The target is the C-type lysozyme inhibitor domain-containing protein from Bordetella, and the binder is a nanobody, with each chain numbered straight through from its first residue.

Target sequence: MFVAAQAPEAPVYLECIVDRPNRKYPFKVTIDEQHQFVTFEDSGSNFVYRLPATFSASTVSFIYERYGSGPAYQISRVDLSVKETFAAVGQTSPGKCSMQKVEKRAF

Starting nanobody, the first working design: QVQLVESGGGLVRTGGSLRLSCAASGSSFRLEYAKWYRQAPGLQREWIATIADPEHIKYASSVEGRFTGSRENEETVYLYLNNLEPEDTAVYYCEVTLWYTDESYWGQGTQVTVSS

Predicted complex (target, then binder):
Amino acid sequence: MFVAAQAPEAPVYLECIVDRPNRKYPFKVTIDEQHQFVTFEDSGSNFVYRLPATFSASTVSFIYERYGSGPAYQISRVDLSVKETFAAVGQTSPGKCSMQKVEKRAF
Amino acid sequence: QVQLVESGGGLVRTGGSLRLSCAASGSSFRLEYAKWYRQAPGLQREWIATIADPEHIKYASSVEGRFTGSRENEETVYLYLNNLEPEDTAVYYCEVTLWYTDESYWGQGTQVTVSS
């Protein structure tokens, strides 16, 4: 009998770049599967948002929007690809994320 | 096409208040966030505030506690300037960032003059 895999105990830190039609859009996201949210940092404003996230075996999904506008994200847990969707205008942009090393301290 | 309109500047006495507004207009645009800057003659442009929504507003230390940003909709951002002093005299600029077009726009600026 196999025991199901447990959710990671520590957050996963990612840096992502999305290829929008007019420019590359970088953002940082911290994935907290234990608590079922992500922490999204927008590079333009530098604001940080705590967003509820949906986890499947292969993806993490969340929505970053205000006043009815803004993108939805789907990040692959397998290869760290990301898809950004602005549903209101039918715009979808691909991207990639990479794992970020957390700086270790002696104390 | 997108048109950026800044308003609310003027001449005010020390201790007075002004409300600046920044609005982008045009078909199919949506405001993501705005930044406020100011520039006094002969000085570098200074960032003073960033406003995305009521829970996400940042201020430069030089204006924190005296200036208040607000936003209530997709189209307009305000900056309330309180307890104004002559050193606040500058041209105030708004830089807006829009969803969908993924572009930023600057206004021509609005003059604020604080007299003693």

No laboratory measurement stands behind what follows: the structures and the effects on binding are all computational predictions.

Q: Would R30->Q tighten or loosen the grip on the target?

A: R30 sits in CDR1 and rests against the target's S69. The prediction is that the swap tightens the grip, so Q30 joins the working design. In the model Q30 hydrogen-bonds to S69, while nearby E32 gains a salt bridge with the target's R66 and W99 reaches E65. D53 gives up its contact with Y67. A likely reason is that a neutral, polar side chain pairs well with a serine.

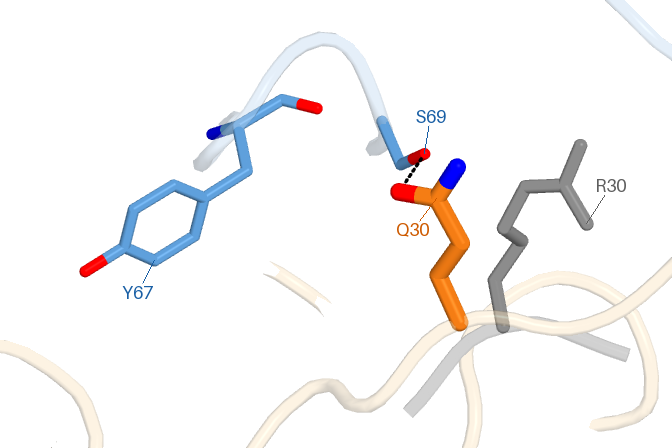
R30->Q in close-up, with the old side chain in gray, the new one in orange and the target's Y67 and S69 in blue. Each close-up shows one of several predicted models, with close polar atoms joined by dashes; the discussion ignores those that don't recur across predictions.

Q: Compared with the working design, is the D53->G mutant predicted to bind the target better?

A: D53, in CDR2, lies against the target's R66. No, binding is predicted to decline, and by a lot, so D53 stays. The modelling gives no trustworthy placement for this mutant, which leaves no new contacts to read. The probable cause is simple: glycine has no side chain, so both the negative charge and the surface that met a positive arginine are gone.

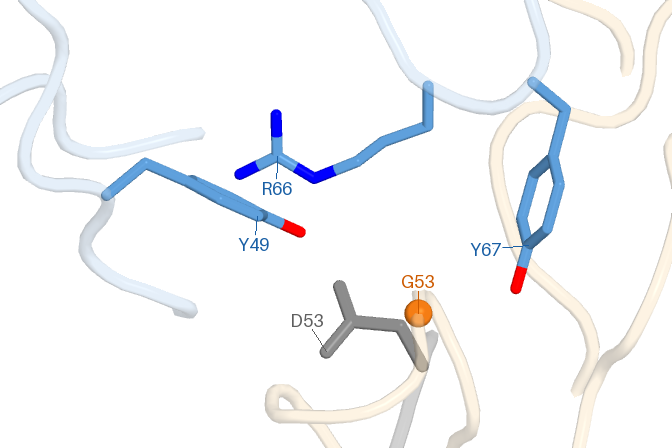
D53->G in close-up, with the target's Y49, R66 and Y67.

Q: What happens to predicted binding if we go with Y100->E?

A: Y100 belongs to CDR3, where its ring packs on the target's F86 and V89. Binding is predicted to get much weaker, and the working design keeps its tyrosine. Again there is no reliable modelled complex to inspect. Glutamate probably suits this spot badly because it puts a charge where an aromatic ring was meeting two nonpolar side chains.

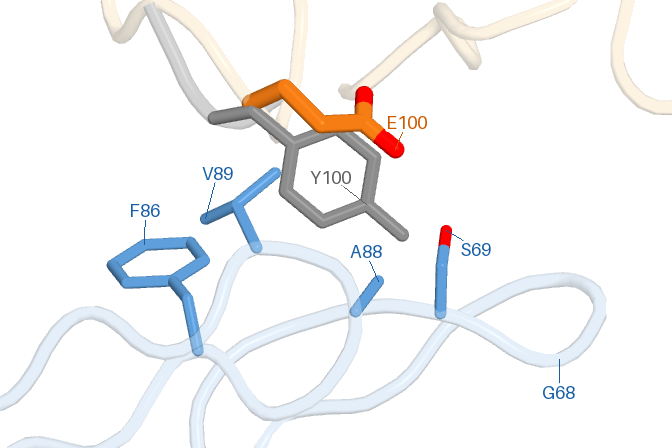
Y100->E in close-up, with the target's G68, S69, F86, A88 and V89.

Q: Would Y33->E + A52->G tighten or loosen the grip on the target?

A: Y33, in CDR1, packs on the target's G44 and S45, and its side chain hydrogen-bonds to the backbone of G44. A52, in CDR2, packs on F47 and R66. The pair is predicted to loosen the grip severely, so neither swap is kept. The model settles on no dependable complex. Losing the tyrosine's ring and the alanine's small nonpolar surface together may be the problem, but the two effects can't be separated here.

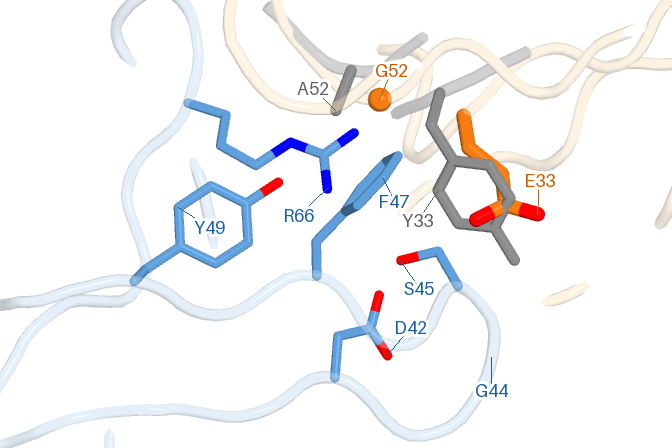
Y33->E and A52->G in close-up, with the target's D42, G44, S45, F47, Y49 and R66.

Q: Set beside the working design, could you kindly tell me if the A52->W + D102->Y mutant is predicted to bind the target better?

A: A52 packs on the target's F47 and R66, while D102, in CDR3, forms salt bridges with R20 and R23. No, the predicted binding is far worse, and both original residues remain. With no credible pose, the new side chains can't be placed. One swap adds a great deal of bulk and the other removes a negative charge facing two arginines. Either could plausibly hurt, and nothing here says which matters more.

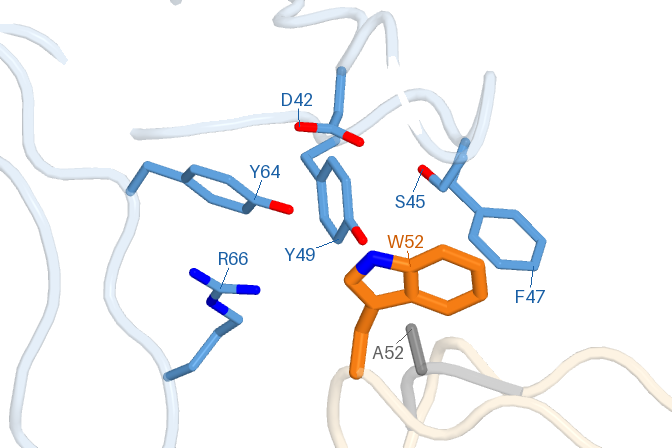
A52->W in close-up, with the target's D42, S45, F47, Y49, Y64 and R66.

Q: What happens to predicted binding if we go with E32->K + D102->E?

A: E32, in CDR1, has mixed company: a salt bridge and a backbone hydrogen bond to the target's R66, but also a like charge nearby in D42. D102 bridges R20 and R23. Binding is predicted to improve, and both swaps enter the working design. K32 now forms a salt bridge with D42 and packs on Y64. E102 keeps the bridge to R20 and packs on R23, though it sits near D42's like charge. D53 regains Y67, and W99 loses E65. Turning a repulsion at D42 into an attraction probably helps, but the swaps came together, so neither can claim the gain.

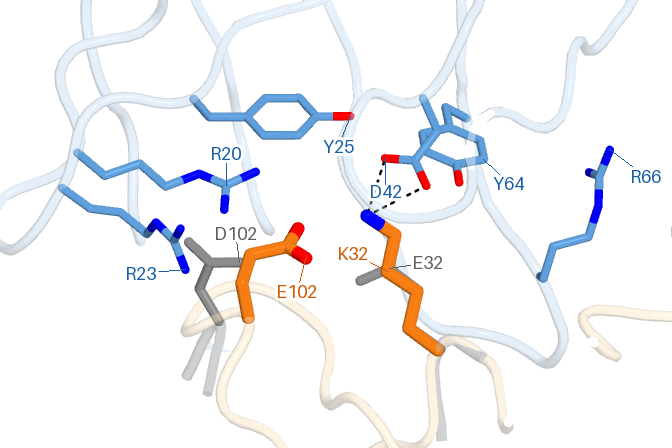
E32->K and D102->E in close-up, with the target's R20, R23, Y25, D42, Y64 and R66.

Q: Would W99->F + E102->D tighten or loosen the grip on the target?

A: W99, in CDR3, covers a broad patch of the target: Y64, R66, S69, G70, P71 and F86. E102 bridges R20 and packs on R23. The prediction is a looser grip, so W99 and E102 stay. F99 still covers most of that patch but loses F86, while its backbone picks up a hydrogen bond to R20. D102 keeps the R20 bridge and touches R23 and Y25. A smaller ring covering less surface is one likely factor, though the shortened acid may contribute too.

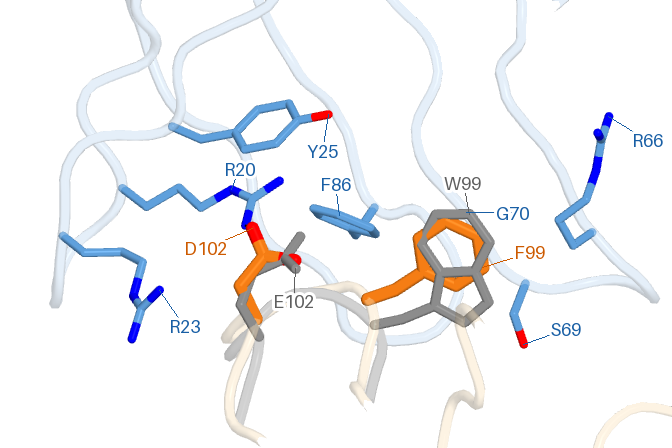
W99->F and E102->D in close-up, with the target's R20, R23, Y25, R66, S69, G70 and F86.

Q: Is the E102->A mutant expected to bind the target better than the working design does?

A: The residue being replaced holds a salt bridge to the target's R20 and packs on R23, with D42's like charge nearby. No, binding is predicted to decline, and E102 is retained. A102 still touches R23, but the bridge to R20 is gone. This swap stands alone, so the inference is fairly direct: alanine has no charge to offer an arginine, and escaping D42's like charge doesn't seem to make up for that.

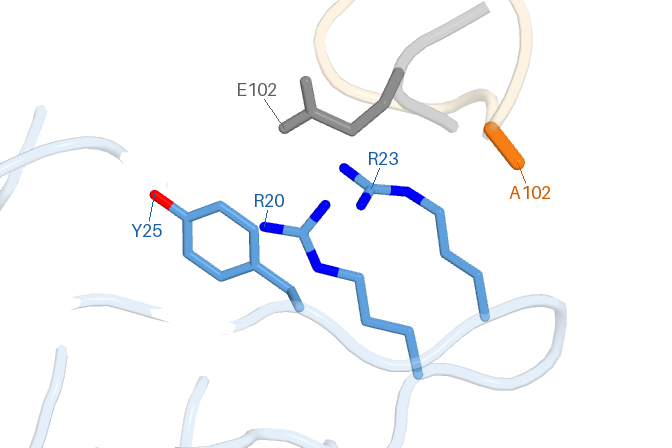
E102->A in close-up, with the target's R20, R23 and Y25.

Q: What happens to predicted binding if we go with K32->R?

A: K32 forms a salt bridge with the target's D42 and packs on Y64. Binding is predicted to get weaker, so lysine stays. R32 keeps the bridge to D42 but loses Y64. Around it, W99 lets go of S69 and moves onto F40 and D42, and D53 loses Y67. The positive charge is preserved, so charge alone doesn't explain the result. The bulkier arginine head group may be what disturbs its neighbours.

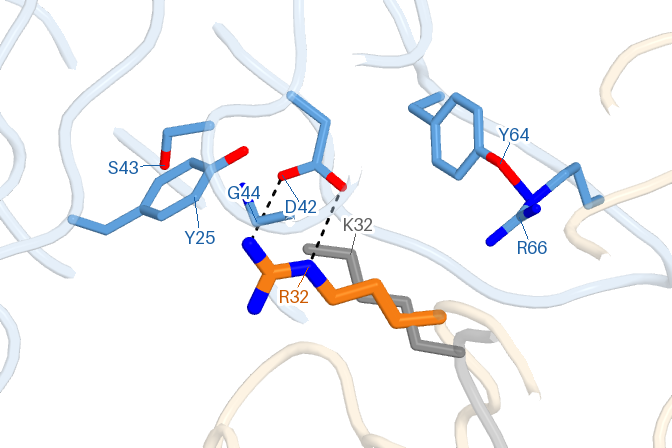
K32->R in close-up, with the target's Y25, D42, S43, G44, Y64 and R66.

Q: Would D53->F + Y100->V tighten or loosen the grip on the target?

A: D53 makes a salt bridge with the target's R66 and also packs on Y67. Y100 packs on F86, and its backbone hydrogen-bonds to R20. The grip is predicted to loosen drastically, and the working design is unchanged. The modelled complex is too uncertain to give contacts. Phenylalanine can't replace aspartate's charge beside R66, and valine lacks tyrosine's ring, so both swaps are suspects and neither is singled out.

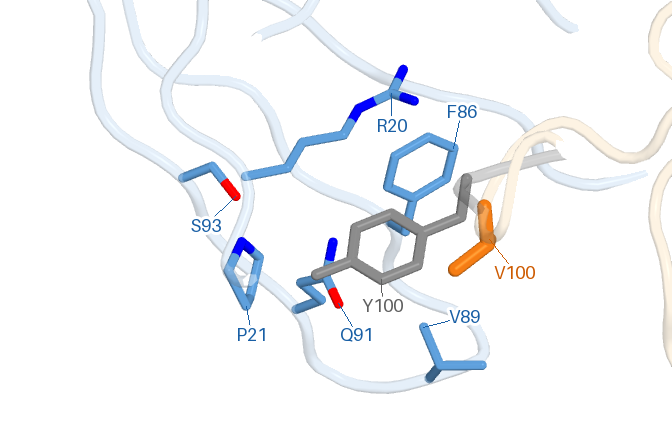
Y100->V in close-up, with the target's R20, P21, F86, V89, Q91 and S93.

Q: Is the H56->D + Y100->R mutant predicted to be a better binder of the target than the working design?

A: H56, in CDR2, packs on the target's F47 and Y49, and its side chain hydrogen-bonds to the backbone of V48. Y100 packs on F86. No, binding is predicted to be far weaker, and both residues stay. Here the whole nanobody shifts on the target. D56 touches only F47, R100 leaves F86 for V89, and R71 loses its contacts with Y67. Putting charged side chains where two aromatic rings had been packing is a plausible cause, but the pair can't be untangled.

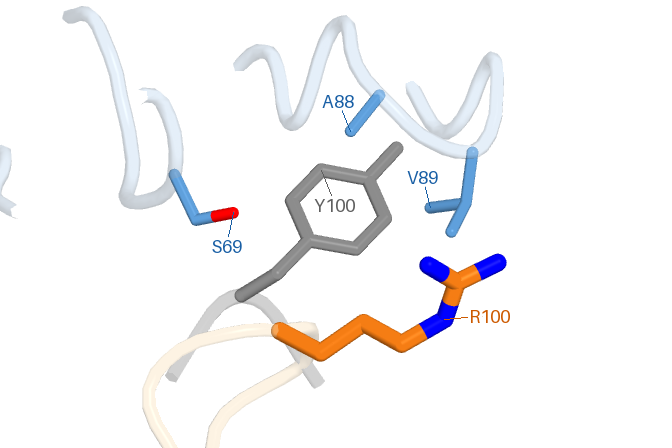
Y100->R in close-up, with the old binder laid onto the new pose and the target's S69, A88 and V89.

Q: What happens to predicted binding if we go with Q30->H + I57->S?

A: Q30 packs on the target's S69, and I57, in CDR2, only grazes F47. Binding is predicted to weaken, so neither swap is adopted. The contacts alone wouldn't suggest it: H30 hydrogen-bonds to S69, S57 grazes F47 just as before, and E74 in the framework gains contacts with Y67 and S69. Nothing visible at the interface accounts for the loss.

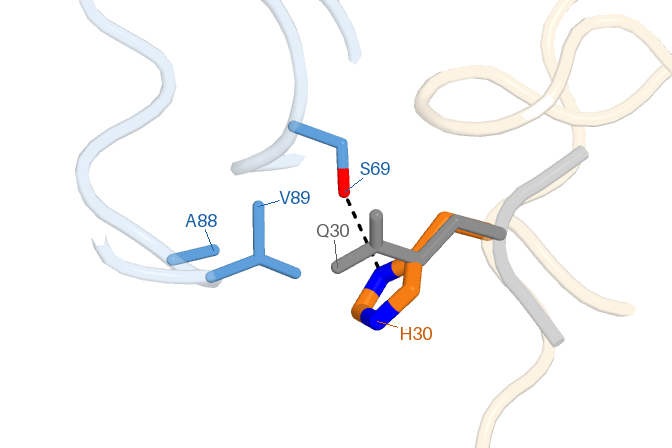
Q30->H in close-up, with the target's S69, A88 and V89.

Q: Would S28->I + Q30->G tighten or loosen the grip on the target?

A: S28, in CDR1, has no steady contact with the target, while Q30 packs on S69. The grip is predicted to tighten, and both swaps join the working design. I28 now packs on V89, as does its neighbour F29, and E74 hydrogen-bonds to S69. G30 has only a marginal contact with S69, and D53 no longer packs on R66, though its salt bridge there remains. A nonpolar isoleucine meeting a nonpolar valine is the likeliest benefit, but the glycine's share is unknown.

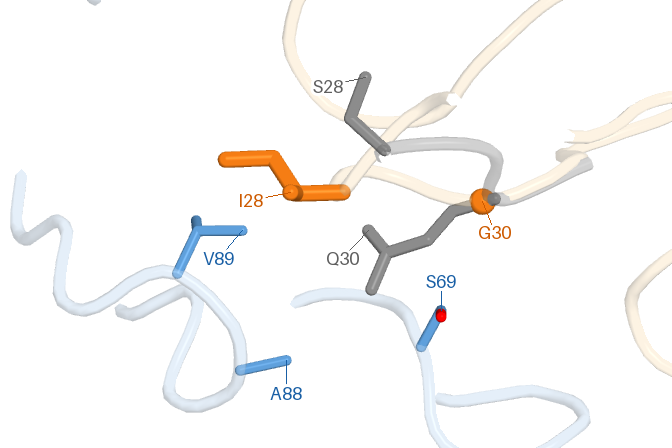
S28->I and Q30->G in close-up, with the target's S69, A88 and V89.

Q: How does the K32->Q + D53->E mutant compare with the working design: is it predicted to bind the target better?

A: K32 bridges the target's D42 and packs on Y64, while D53 bridges R66 and packs on Y67. No, the predicted decline is large, and both residues stay. There is no firm pose to examine. Glutamine can't supply the positive charge that D42 was meeting, which may be part of it. Glutamate keeps the negative charge but is longer, and its share of the damage is unclear.

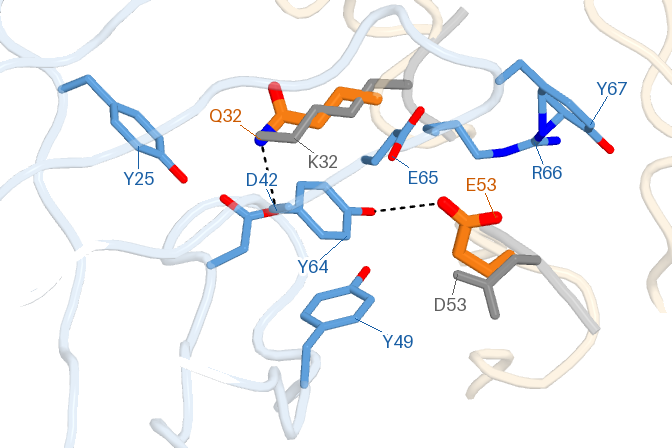
K32->Q and D53->E in close-up, with the target's Y25, D42, Y49, Y64, E65, R66 and Y67.

Q: What happens to predicted binding if we go with D53->Q?

A: The same aspartate, with its salt bridge to the target's R66 and its contact with Y67, is now changed alone. Binding is predicted to get much weaker, so D53 holds its place. Q53 packs on Y49 instead. Neighbouring P54 moves onto R66 and Y67, and E55 forms a salt bridge with R66, yet W99 loses its own contact there. Glutamine is neutral, so the likely fault is the lost charge pairing at position 53, which E55 doesn't seem to make good.

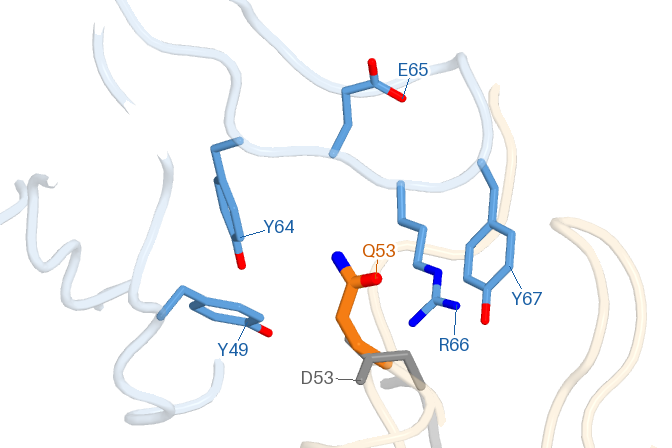
D53->Q in close-up, with the target's Y49, Y64, E65, R66 and Y67.

Q: Would I28->T + K32->E tighten or loosen the grip on the target?

A: I28 packs on the target's V89, and K32 pairs with D42 and packs on Y64. The grip is predicted to loosen greatly, and the working design keeps both. T28 scarcely meets V89. E32 bonds to Y64 and R66 but brings back a like charge beside D42, and Y100 loses a hydrogen bond to Q91. Renewed repulsion at D42 probably counts against the mutant, with the weaker V89 contact a possible second cause.

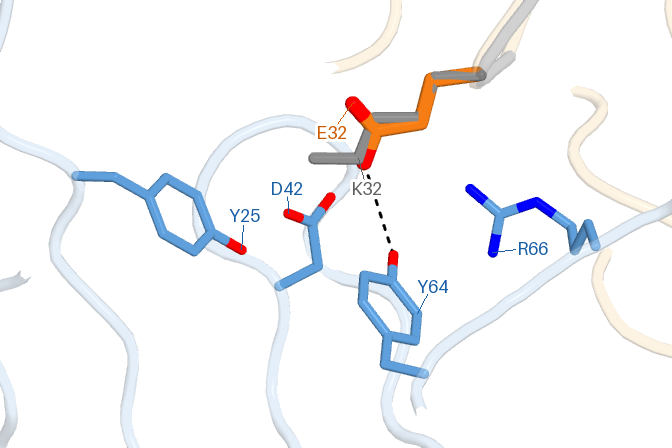
K32->E in close-up, with the target's Y25, D42, Y64 and R66.

Q: Against the working design, does the E102->D mutant have the better predicted binding to the target?

A: E102 bridges the target's R20 and packs on R23 and Y25. No, binding is predicted to be far worse, so glutamate stays. D102 bridges R23 instead of R20 and loses Y25. Meanwhile K32 leaves Y64 and I28 loses V89. Aspartate has the same charge but is shorter, which may be why it no longer serves R20 in this setting. The size of the drop is more than these contacts readily explain.

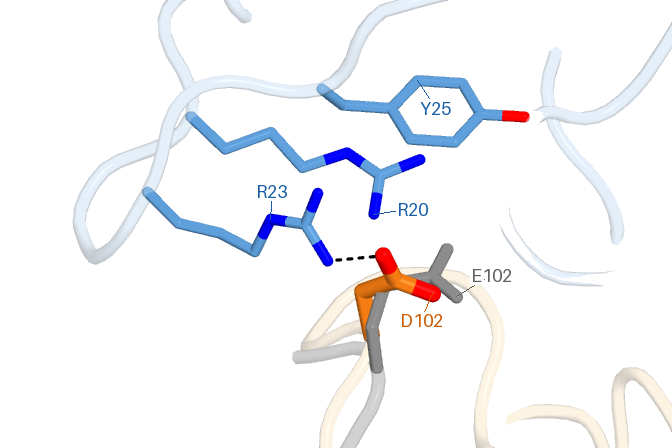
E102->D in close-up, with the target's R20, R23 and Y25.

The best design overall is therefore the working design as it now stands, carrying S28->I, R30->G (by way of glutamine), E32->K and D102->E. Its binding is predicted to be far better than the starting nanobody's.

Final sequence: QVQLVESGGGLVRTGGSLRLSCAASGSIFGLKYAKWYRQAPGLQREWIATIADPEHIKYASSVEGRFTGSRENEETVYLYLNNLEPEDTAVYYCEVTLWYTEESYWGQGTQVTVSS

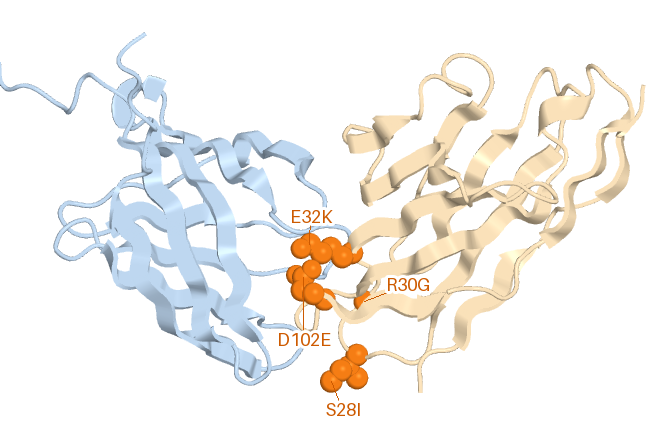
The whole final complex, with the target in pale blue, the binder in pale orange and the side chains that differ from the start as orange spheres.

What does this target want from a binder? The predictions favor matching its charges first. The target's R66 calls for a negative side chain at position 53, where aspartate is the safe choice: glycine and glutamine each fail alone, and glutamate fails alongside another swap. R20 and R23 favor an acid at 102. Glutamate is preferred in the later designs, although aspartate served in the earliest ones. D42 favors lysine at 32; arginine is weaker despite its equal charge, and replacing that lysine with glutamate or glutamine was tried only in pairs, both of which lose.

The nonpolar and aromatic contacts matter as well. Tyrosine at 100 suits the surface around F86, and glutamate there is costly. W99 covers the widest patch and is best left alone, though its only replacement was tested with a second swap. Y33, A52 and H56 also look worth keeping, on similarly shared evidence. Isoleucine at 28 appears to suit V89, while position 30 seems to need no large side chain. Above all, the predictions advise against removing a charge that faces an opposite one, or placing a charge where an aromatic ring already packs.